# Editing a nanobody against a Microcystis antitoxin protein

The target is the antitoxin Xre/MbcA/ParS-like toxin-binding domain-containing protein of *Microcystis aeruginosa*.

Target sequence: MRLNHQVLGLSVNEELVYPAWQFIDGKVLSVLDQVLAVLKEDGAWTQMLFLLTGDIRLEGATPLEKLQKGEIEPVVLAAKCYGSHM

Starting nanobody, numbered sequentially along the chain: QVQLVESGGGPVEAGGSLRLSCAASGRAASSDFMAWFRQAPGKEREFLSVLLWSSGATSIADSVKGRFTMSRDPAKITVYLQMNGLKPEDTAVYYCAAFDLLSGLYSGRGPTVDDWGQGTQVTVSS

Co-folded model of the target and the binder:
Amino acid sequence: MRLNHQVLGLSVNEELVYPAWQFIDGKVLSVLDQVLAVLKEDGAWTQMLFLLTGDIRLEGATPLEKLQKGEIEPVVLAAKCYGSHM
Amino acid sequence: QVQLVESGGGPVEAGGSLRLSCAASGRAASSDFMAWFRQAPGKEREFLSVLLWSSGATSIADSVKGRFTMSRDPAKITVYLQMNGLKPEDTAVYYCAAFDLLSGLYSGRGPTVDDWGQGTQVTVSS
Repeated sequence: MRLNHQVLGLSVNEELVYPAWQFIDGKVLSVLDQVLAVLKEDGAWTQMLFLLTGDIRLEGATPLEKLQKGEIEPVVLAAKCYGSHM
Repeated sequence: QVQLVESGGGPVEAGGSLRLSCAASGRAASSDFMAWFRQAPGKEREFLSVLLWSSGATSIADSVKGRFTMSRDPAKITVYLQMNGLKPEDTAVYYCAAFDLLSGLYSGRGPTVDDWGQGTQVTVSS
């Protein structure tokens, strides 16, 4: 596991917190890099919101659920659209 | 059973203040984090703030930093969103959510409909 590119760290009052779900089967960690790269201009909590919230572009599933099933491309496309409504 | 209940919304004049409450029970009461989000008509849900229960530490989204603050009352298992200097663009339904990010192996989903409150409407008039 490469610390710099494969781990989502969330900062709360200067304390880094690492969501546990990213350590289930390294597959999720490796896929996460592609999504975070698309959302790199967004804060970590906004990135987490995207990953954990049901999305109509994903038929109501969360991006995390789709990534865990290996469905990468729909999530990357949804991530590209996500920022256009900000 | 509803495990998160928001309250404290309503109409308010621009420049005014409101304090939203979110009371947690059941599974939500033992979550690692509590957070506030909002959703204006036709827009994505927007993250506003998060609180870590173990320490009370918070983070606030840049868009509302300086105007909104989050706090807790551990005895009531309740978090608050203090909103000052309200603007018409703050008009939205405000939601709280609870989620576990620190527990062991992931065995379920992150926040879902079951981990959100039903929302409370804030309407800011000019």

All structures and binding effects here are computed rather than measured, so read them as predictions.

## S59Y/L101I/L102T

Q: The binder's Ser59 hydrogen-bonds to the backbone of target Ser11. In CDR3, Leu101 touches target Pro19 and Trp45 and pairs backbones with Ala20, while Leu102 meets target Val17. With S59Y/L101I/L102T, would you expect a stronger or weaker binder?

A: Weaker, by prediction, so the starting nanobody remains the working design. No reliable pose emerges, and no single edit can be blamed.

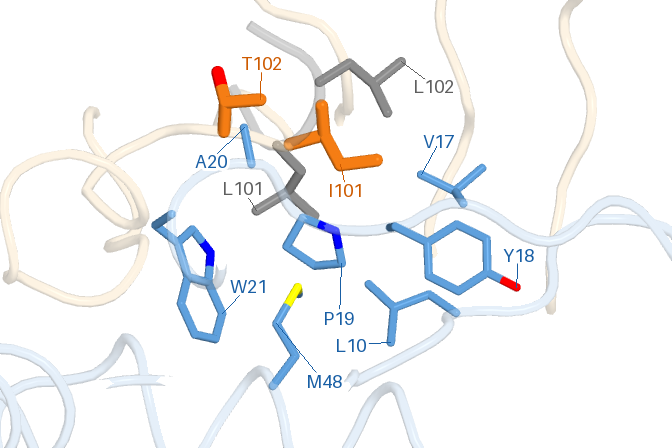
L101I/L102T is overlaid on the earlier pose, with old side chains gray, new ones orange, and target residues, including Val17 and Pro19, blue. The close-ups each come from a single predicted structure, whose polar contacts are dashed; the text counts only contacts that most of the models share.

## L52N/S55G/T58S/R109K

Q: In CDR2, Leu52 rests on target Val12, Ser55 grazes target Glu15, and Thr58 brushes target Val12 and Asn13. CDR3's Arg109 forms a salt bridge with target Glu65. Does L52N/S55G/T58S/R109K give the target a stronger partner?

A: No, a weaker one is predicted, and the edits are dropped. The pose is uncertain, though polar asparagine may suit the greasy Val12 poorly.

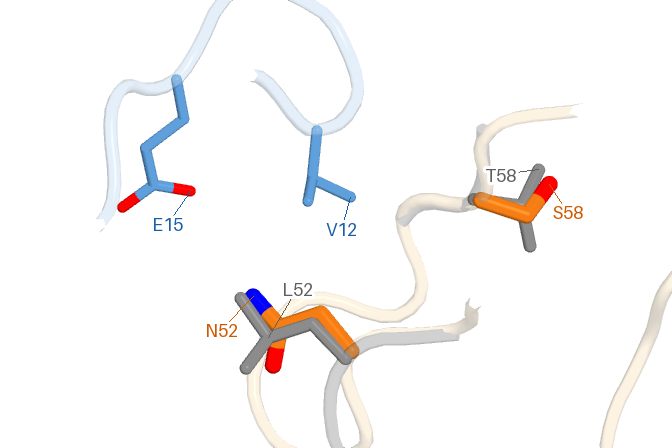
L52N/T58S is overlaid on the earlier pose beside target Val12 and Glu15.

## V50I/F99A/P111H

Q: Binder Val50 and Phe99 lean on target Trp45, with Phe99 also reaching Met48. Binder Pro111 meets target Leu52. If we swap in V50I/F99A/P111H, does the binder hold on differently?

A: Yes, its predicted hold loosens, and the variant is set aside. There is no dependable pose, but losing an aromatic ring against these hydrophobic helix residues could contribute.

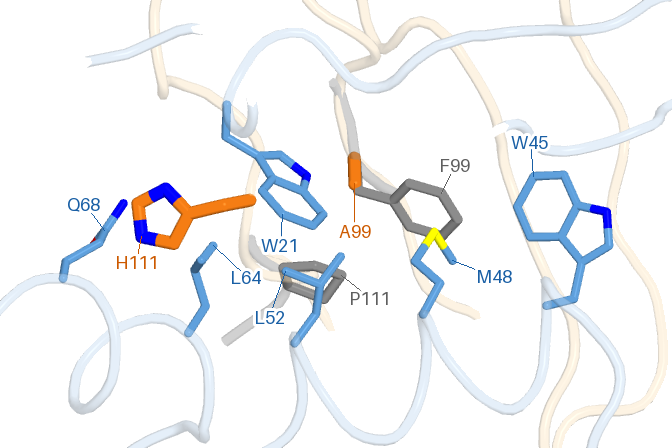
F99A/P111H is placed on the earlier pose near target Trp45, Met48 and Leu52.

## R109S

Q: R109S removes the binder's charged partner for target Glu65. How should it rank against the working design?

A: Level in predicted binding, so Arg109 stays. Serine only skims target Glu65 and Gln68, suggesting that the salt bridge adds little, as is common where water competes for the charges.

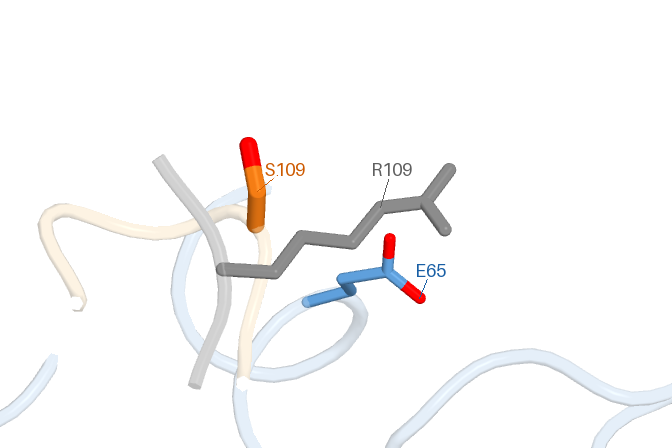
R109S appears beside target Glu65.

## G104Y

Q: CDR3's Gly104 lightly touches target Ala20. Does G104Y improve binding?

A: No, computed binding is on a par, and glycine stays. Tyr104 gains a backbone hydrogen bond with target Trp21 while binder Leu102 leaves target Val17, so gain and loss may cancel.

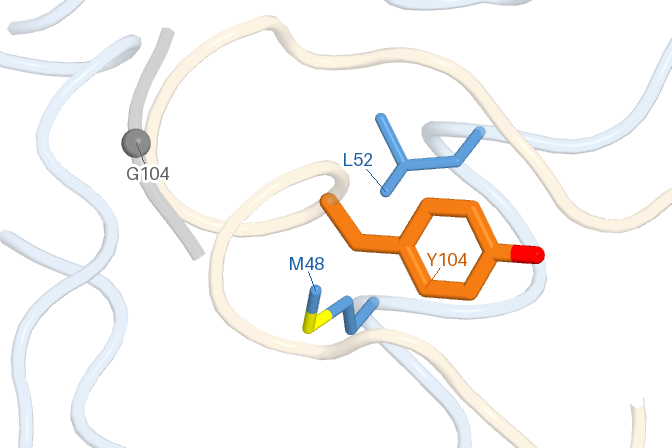
G104Y appears near target Met48 and Leu52, with the old binder overlaid on the new pose.

## V50Y

Q: CDR2's Val50 sits against target Trp45. After V50Y, does the binder attach better?

A: No, it is predicted to attach less well, so valine remains. The pose is unresolved, but a tyrosine ring may be too bulky beside the tryptophan.

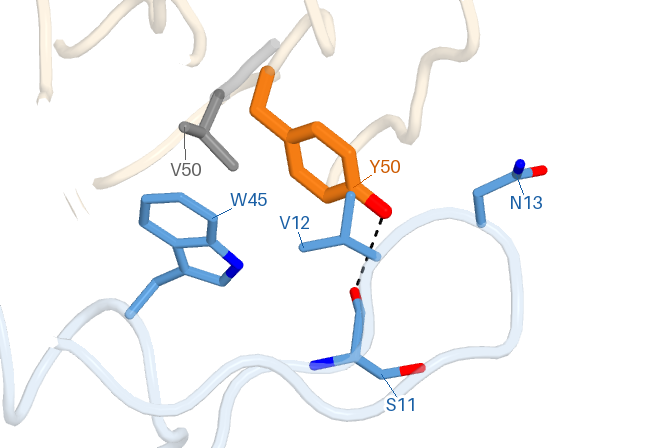
V50Y appears with target Val12 and Trp45.

## V50I

Q: V50I adds just one carbon to that same side chain on target Trp45. Would you call the result stronger or weaker?

A: Weaker in the prediction, and Val50 stays. No trustworthy pose shows why, but setbacks with both larger residues suggest a tight space.

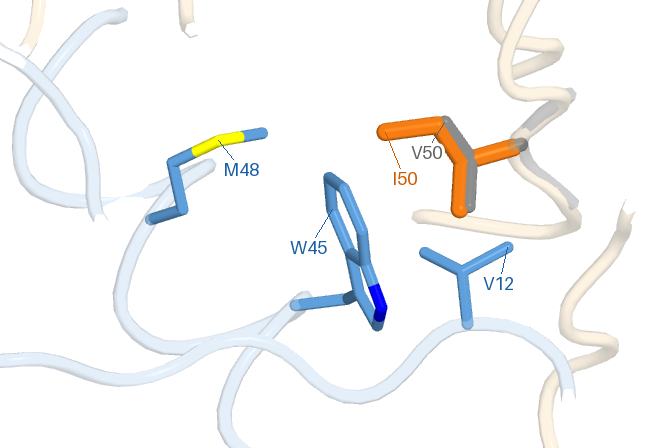
V50I is overlaid on the earlier pose among target Val12, Trp45 and Met48.

## L101S

Q: Binder Leu101 lies against target Pro19 and Trp45, with a backbone bond to Ala20. Does L101S make a stronger partner?

A: No, the modelled partner is weaker, so leucine is retained. Its placement is uncertain, but serine offers the same backbone groups, which points to lost hydrophobic contact as the likely cost.

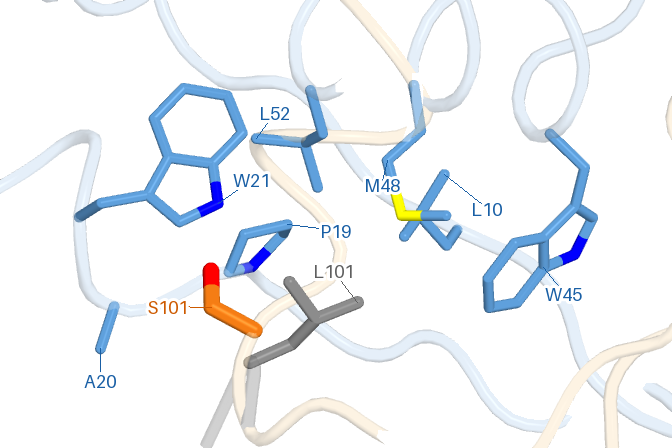
L101S is placed on the earlier pose near target Pro19, Ala20 and Trp45.

## A57K

Q: CDR2's Ala57 touches target Val12. With A57K swapped in, does the hold change?

A: Not really; the predicted hold is similar, and Ala57 stays. Without a reliable pose, we cannot say how lysine is accommodated.

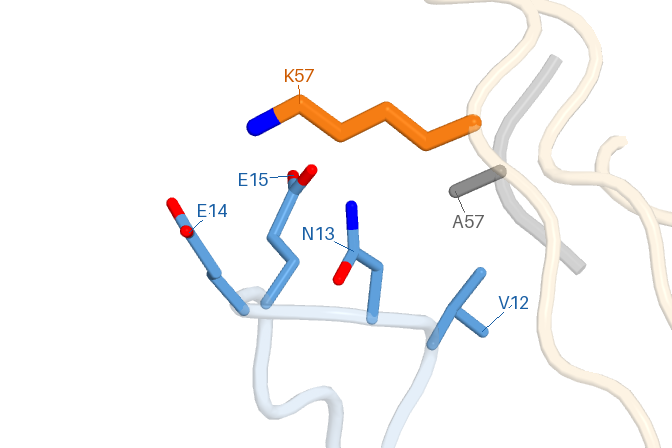
A57K appears alongside target Val12, Glu14 and Glu15.

## L52V/A57Y/G104F

Q: Binder Leu52 and Ala57 both contact target Val12, while Gly104 grazes target Ala20. Where should L52V/A57Y/G104F rank?

A: Below the working design in predicted binding, so it is discarded. No clear pose emerges. Since a ring at 104 is tolerated in G104Y, the reshaping around Val12 is a plausible but unproven cause.

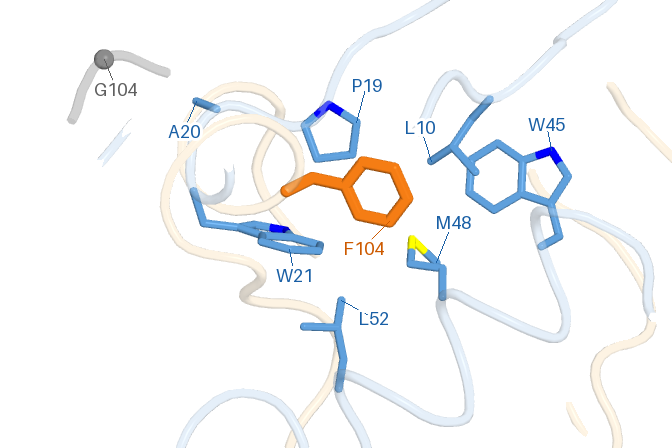
G104F is overlaid on the earlier pose near target Ala20, Trp21 and Met48.

## S103T

Q: CDR3's Ser103 just brushes target Ala20. Does the S103T version bind better?

A: Yes, predicted binding improves, and this becomes the working design. Thr103 makes no lasting target contact, so the contacts leave the gain unexplained.

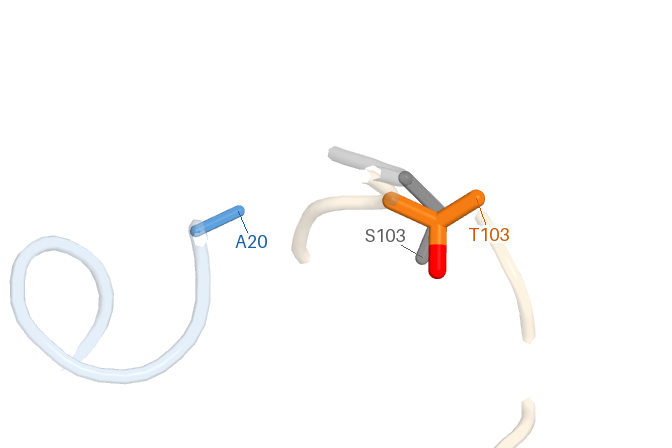
S103T appears with target Ala20.

## G104I/L105V/P111L

Q: In this working design, CDR3's Gly104, Leu105 and Pro111 have no consistent target contact. After G104I/L105V/P111L, does the binder attach better?

A: Yes, far better by prediction, and all three edits carry forward. The pose shifts. Ile104 nestles against target Trp45, Met48 and Leu52 and makes a backbone hydrogen bond with Trp21. Val105 touches target Val17 and Pro19 and pairs backbones with Ala20. Leu111 meets target Leu52 through both packing and a backbone bond.

Elsewhere, binder Phe47 gains a backbone bond with target Thr46, while Leu101 releases target Pro19 and Ala20. Branched hydrophobic side chains probably seat the loop on this nonpolar surface and help its backbone find partners, though the credit belongs to the set.

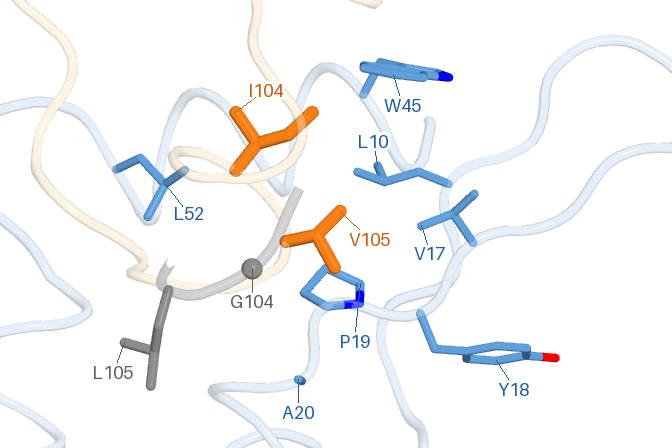
G104I/L105V appears near target Pro19, Ala20 and Trp45, with the old binder overlaid on the new pose.

## F33Y

Q: CDR1's Phe33 rests on target Val12 and Trp45. If F33Y adds a hydroxyl, does the binder hold on differently?

A: Yes, it is expected to lose some hold, and the working design stands. Tyr33 keeps both contacts, and binder Arg45 gains a backbone bond with target Tyr82. However, Ile104 loses target Met48 and Leu52, which may be the greater cost here.

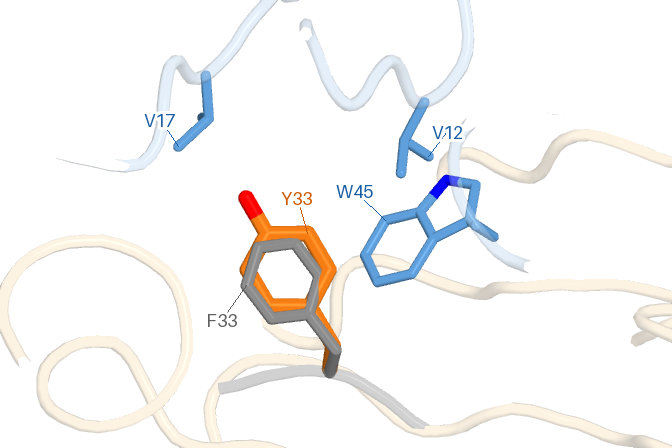
F33Y appears among target Val12, Val17 and Trp45.

## A28I/A29S/F33Y/T103N

Q: Binder Ala28, Ala29 and Thr103 lack stable target contacts, while Phe33 touches target Val12 and Trp45. Would A28I/A29S/F33Y/T103N be stronger or weaker?

A: Stronger, as computed, and all four edits are kept. Ile28 and Ser29 remain unengaged, Tyr33 keeps the ring's contacts, and Asn103 skims target Trp21 and Leu52. Ile104 loses target Leu52, and Val105 loses target Val17 and Pro19. Because F33Y alone fares worse, its companions presumably compensate, but the contacts do not show how.

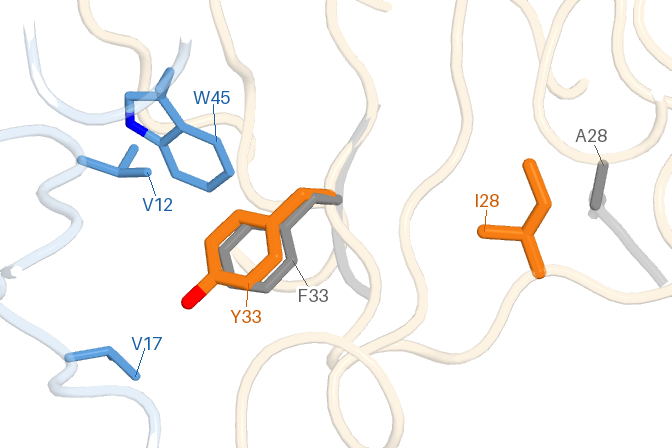
A28I/F33Y is shown with target Val12, Val17 and Trp45.

## G108Y

Q: CDR3's Gly108 grazes target Trp21, Leu52 and Leu64. Does G108Y give the target a stronger partner?

A: Yes, a stronger one is predicted, and the edit is adopted. Tyr108 finds no steady contact itself, but binder Val105, Ser107 and Leu111 gain packing against target Ala20, Trp21 and Met48, respectively. Replacing flexible glycine may settle the loop into a shape that serves its neighbors.

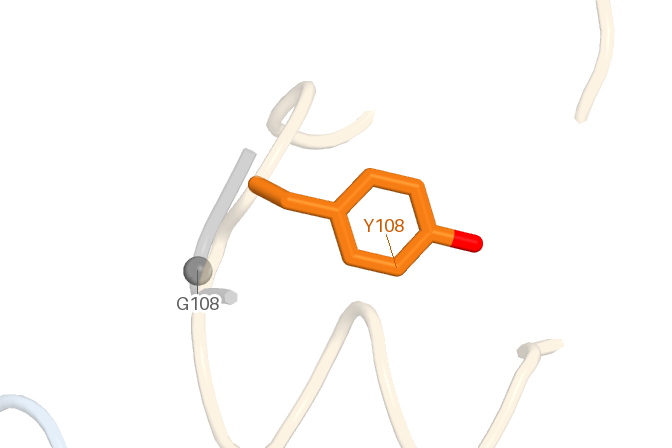
G108Y is shown with the old binder overlaid on the new pose and no target residue close enough to draw.

## S31R/Y33F/I104S/S107G

Q: Binder Ser31 has no regular contact, and Tyr33 touches target Val12 and Trp45. Ile104 meets target Met48 and makes a backbone bond with Trp21, on which binder Ser107 rests. With S31R/Y33F/I104S/S107G, does the hold change?

A: Yes, the predicted hold is far weaker, and the variant is rejected. The pose shifts: Ser104 only brushes target Ala20, Arg31 and Gly107 have no steady partners, and Phe33 adds target Val17. Val105 loses its packing on target Ala20 and its backbone bonds with Ala20 and Trp21. Trimming the CDR3 side chains plausibly unseats the loop, though no edit is isolated.

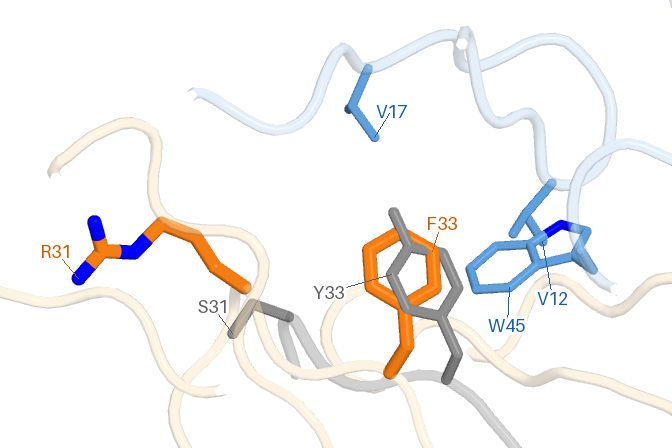
S31R/Y33F is shown with target Val12, Val17 and Trp45.

## What this target wants

The best design carries A28I/A29S/F33Y/S103N/G104I/L105V/G108Y/P111L. It is predicted to bind far better than the start, with a confidently modelled interface.

Final sequence: QVQLVESGGGPVEAGGSLRLSCAASGRISSSDYMAWFRQAPGKEREFLSVLLWSSGATSIADSVKGRFTMSRDPAKITVYLQMNGLKPEDTAVYYCAAFDLLNIVYSYRGLTVDDWGQGTQVTVSS

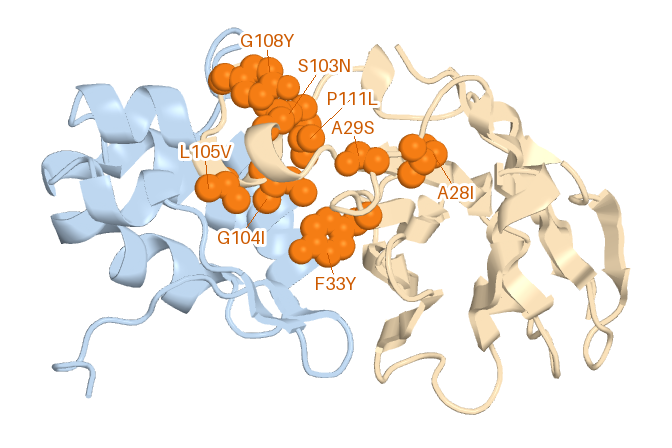
The final complex shows the target in pale blue, the binder in pale orange, and side chains changed from the start as orange spheres.

The predictions favor hydrophobic cover for the target's helical Trp45, Met48, Leu49 and Leu52. The binder supplies aromatic rings at 33, 37, 47, 99 and 116, a compact valine at 50, and branched aliphatic side chains at 104 and 111. Binder Leu52 helps cover target Val12, while Glu44 forms a salt bridge with target Arg57. Several of these positions are never edited alone, so their requirements are inferred.

They also favor a CDR3 whose backbone bonds to target Ala20, Trp21 and Leu52, with valine at 105 and tyrosine at 108 perhaps supporting its shape. They argue against enlarging Val50, against serine at 101 in the starting pose and, less directly, against small or polar replacements at binder positions 52, 99 and 104.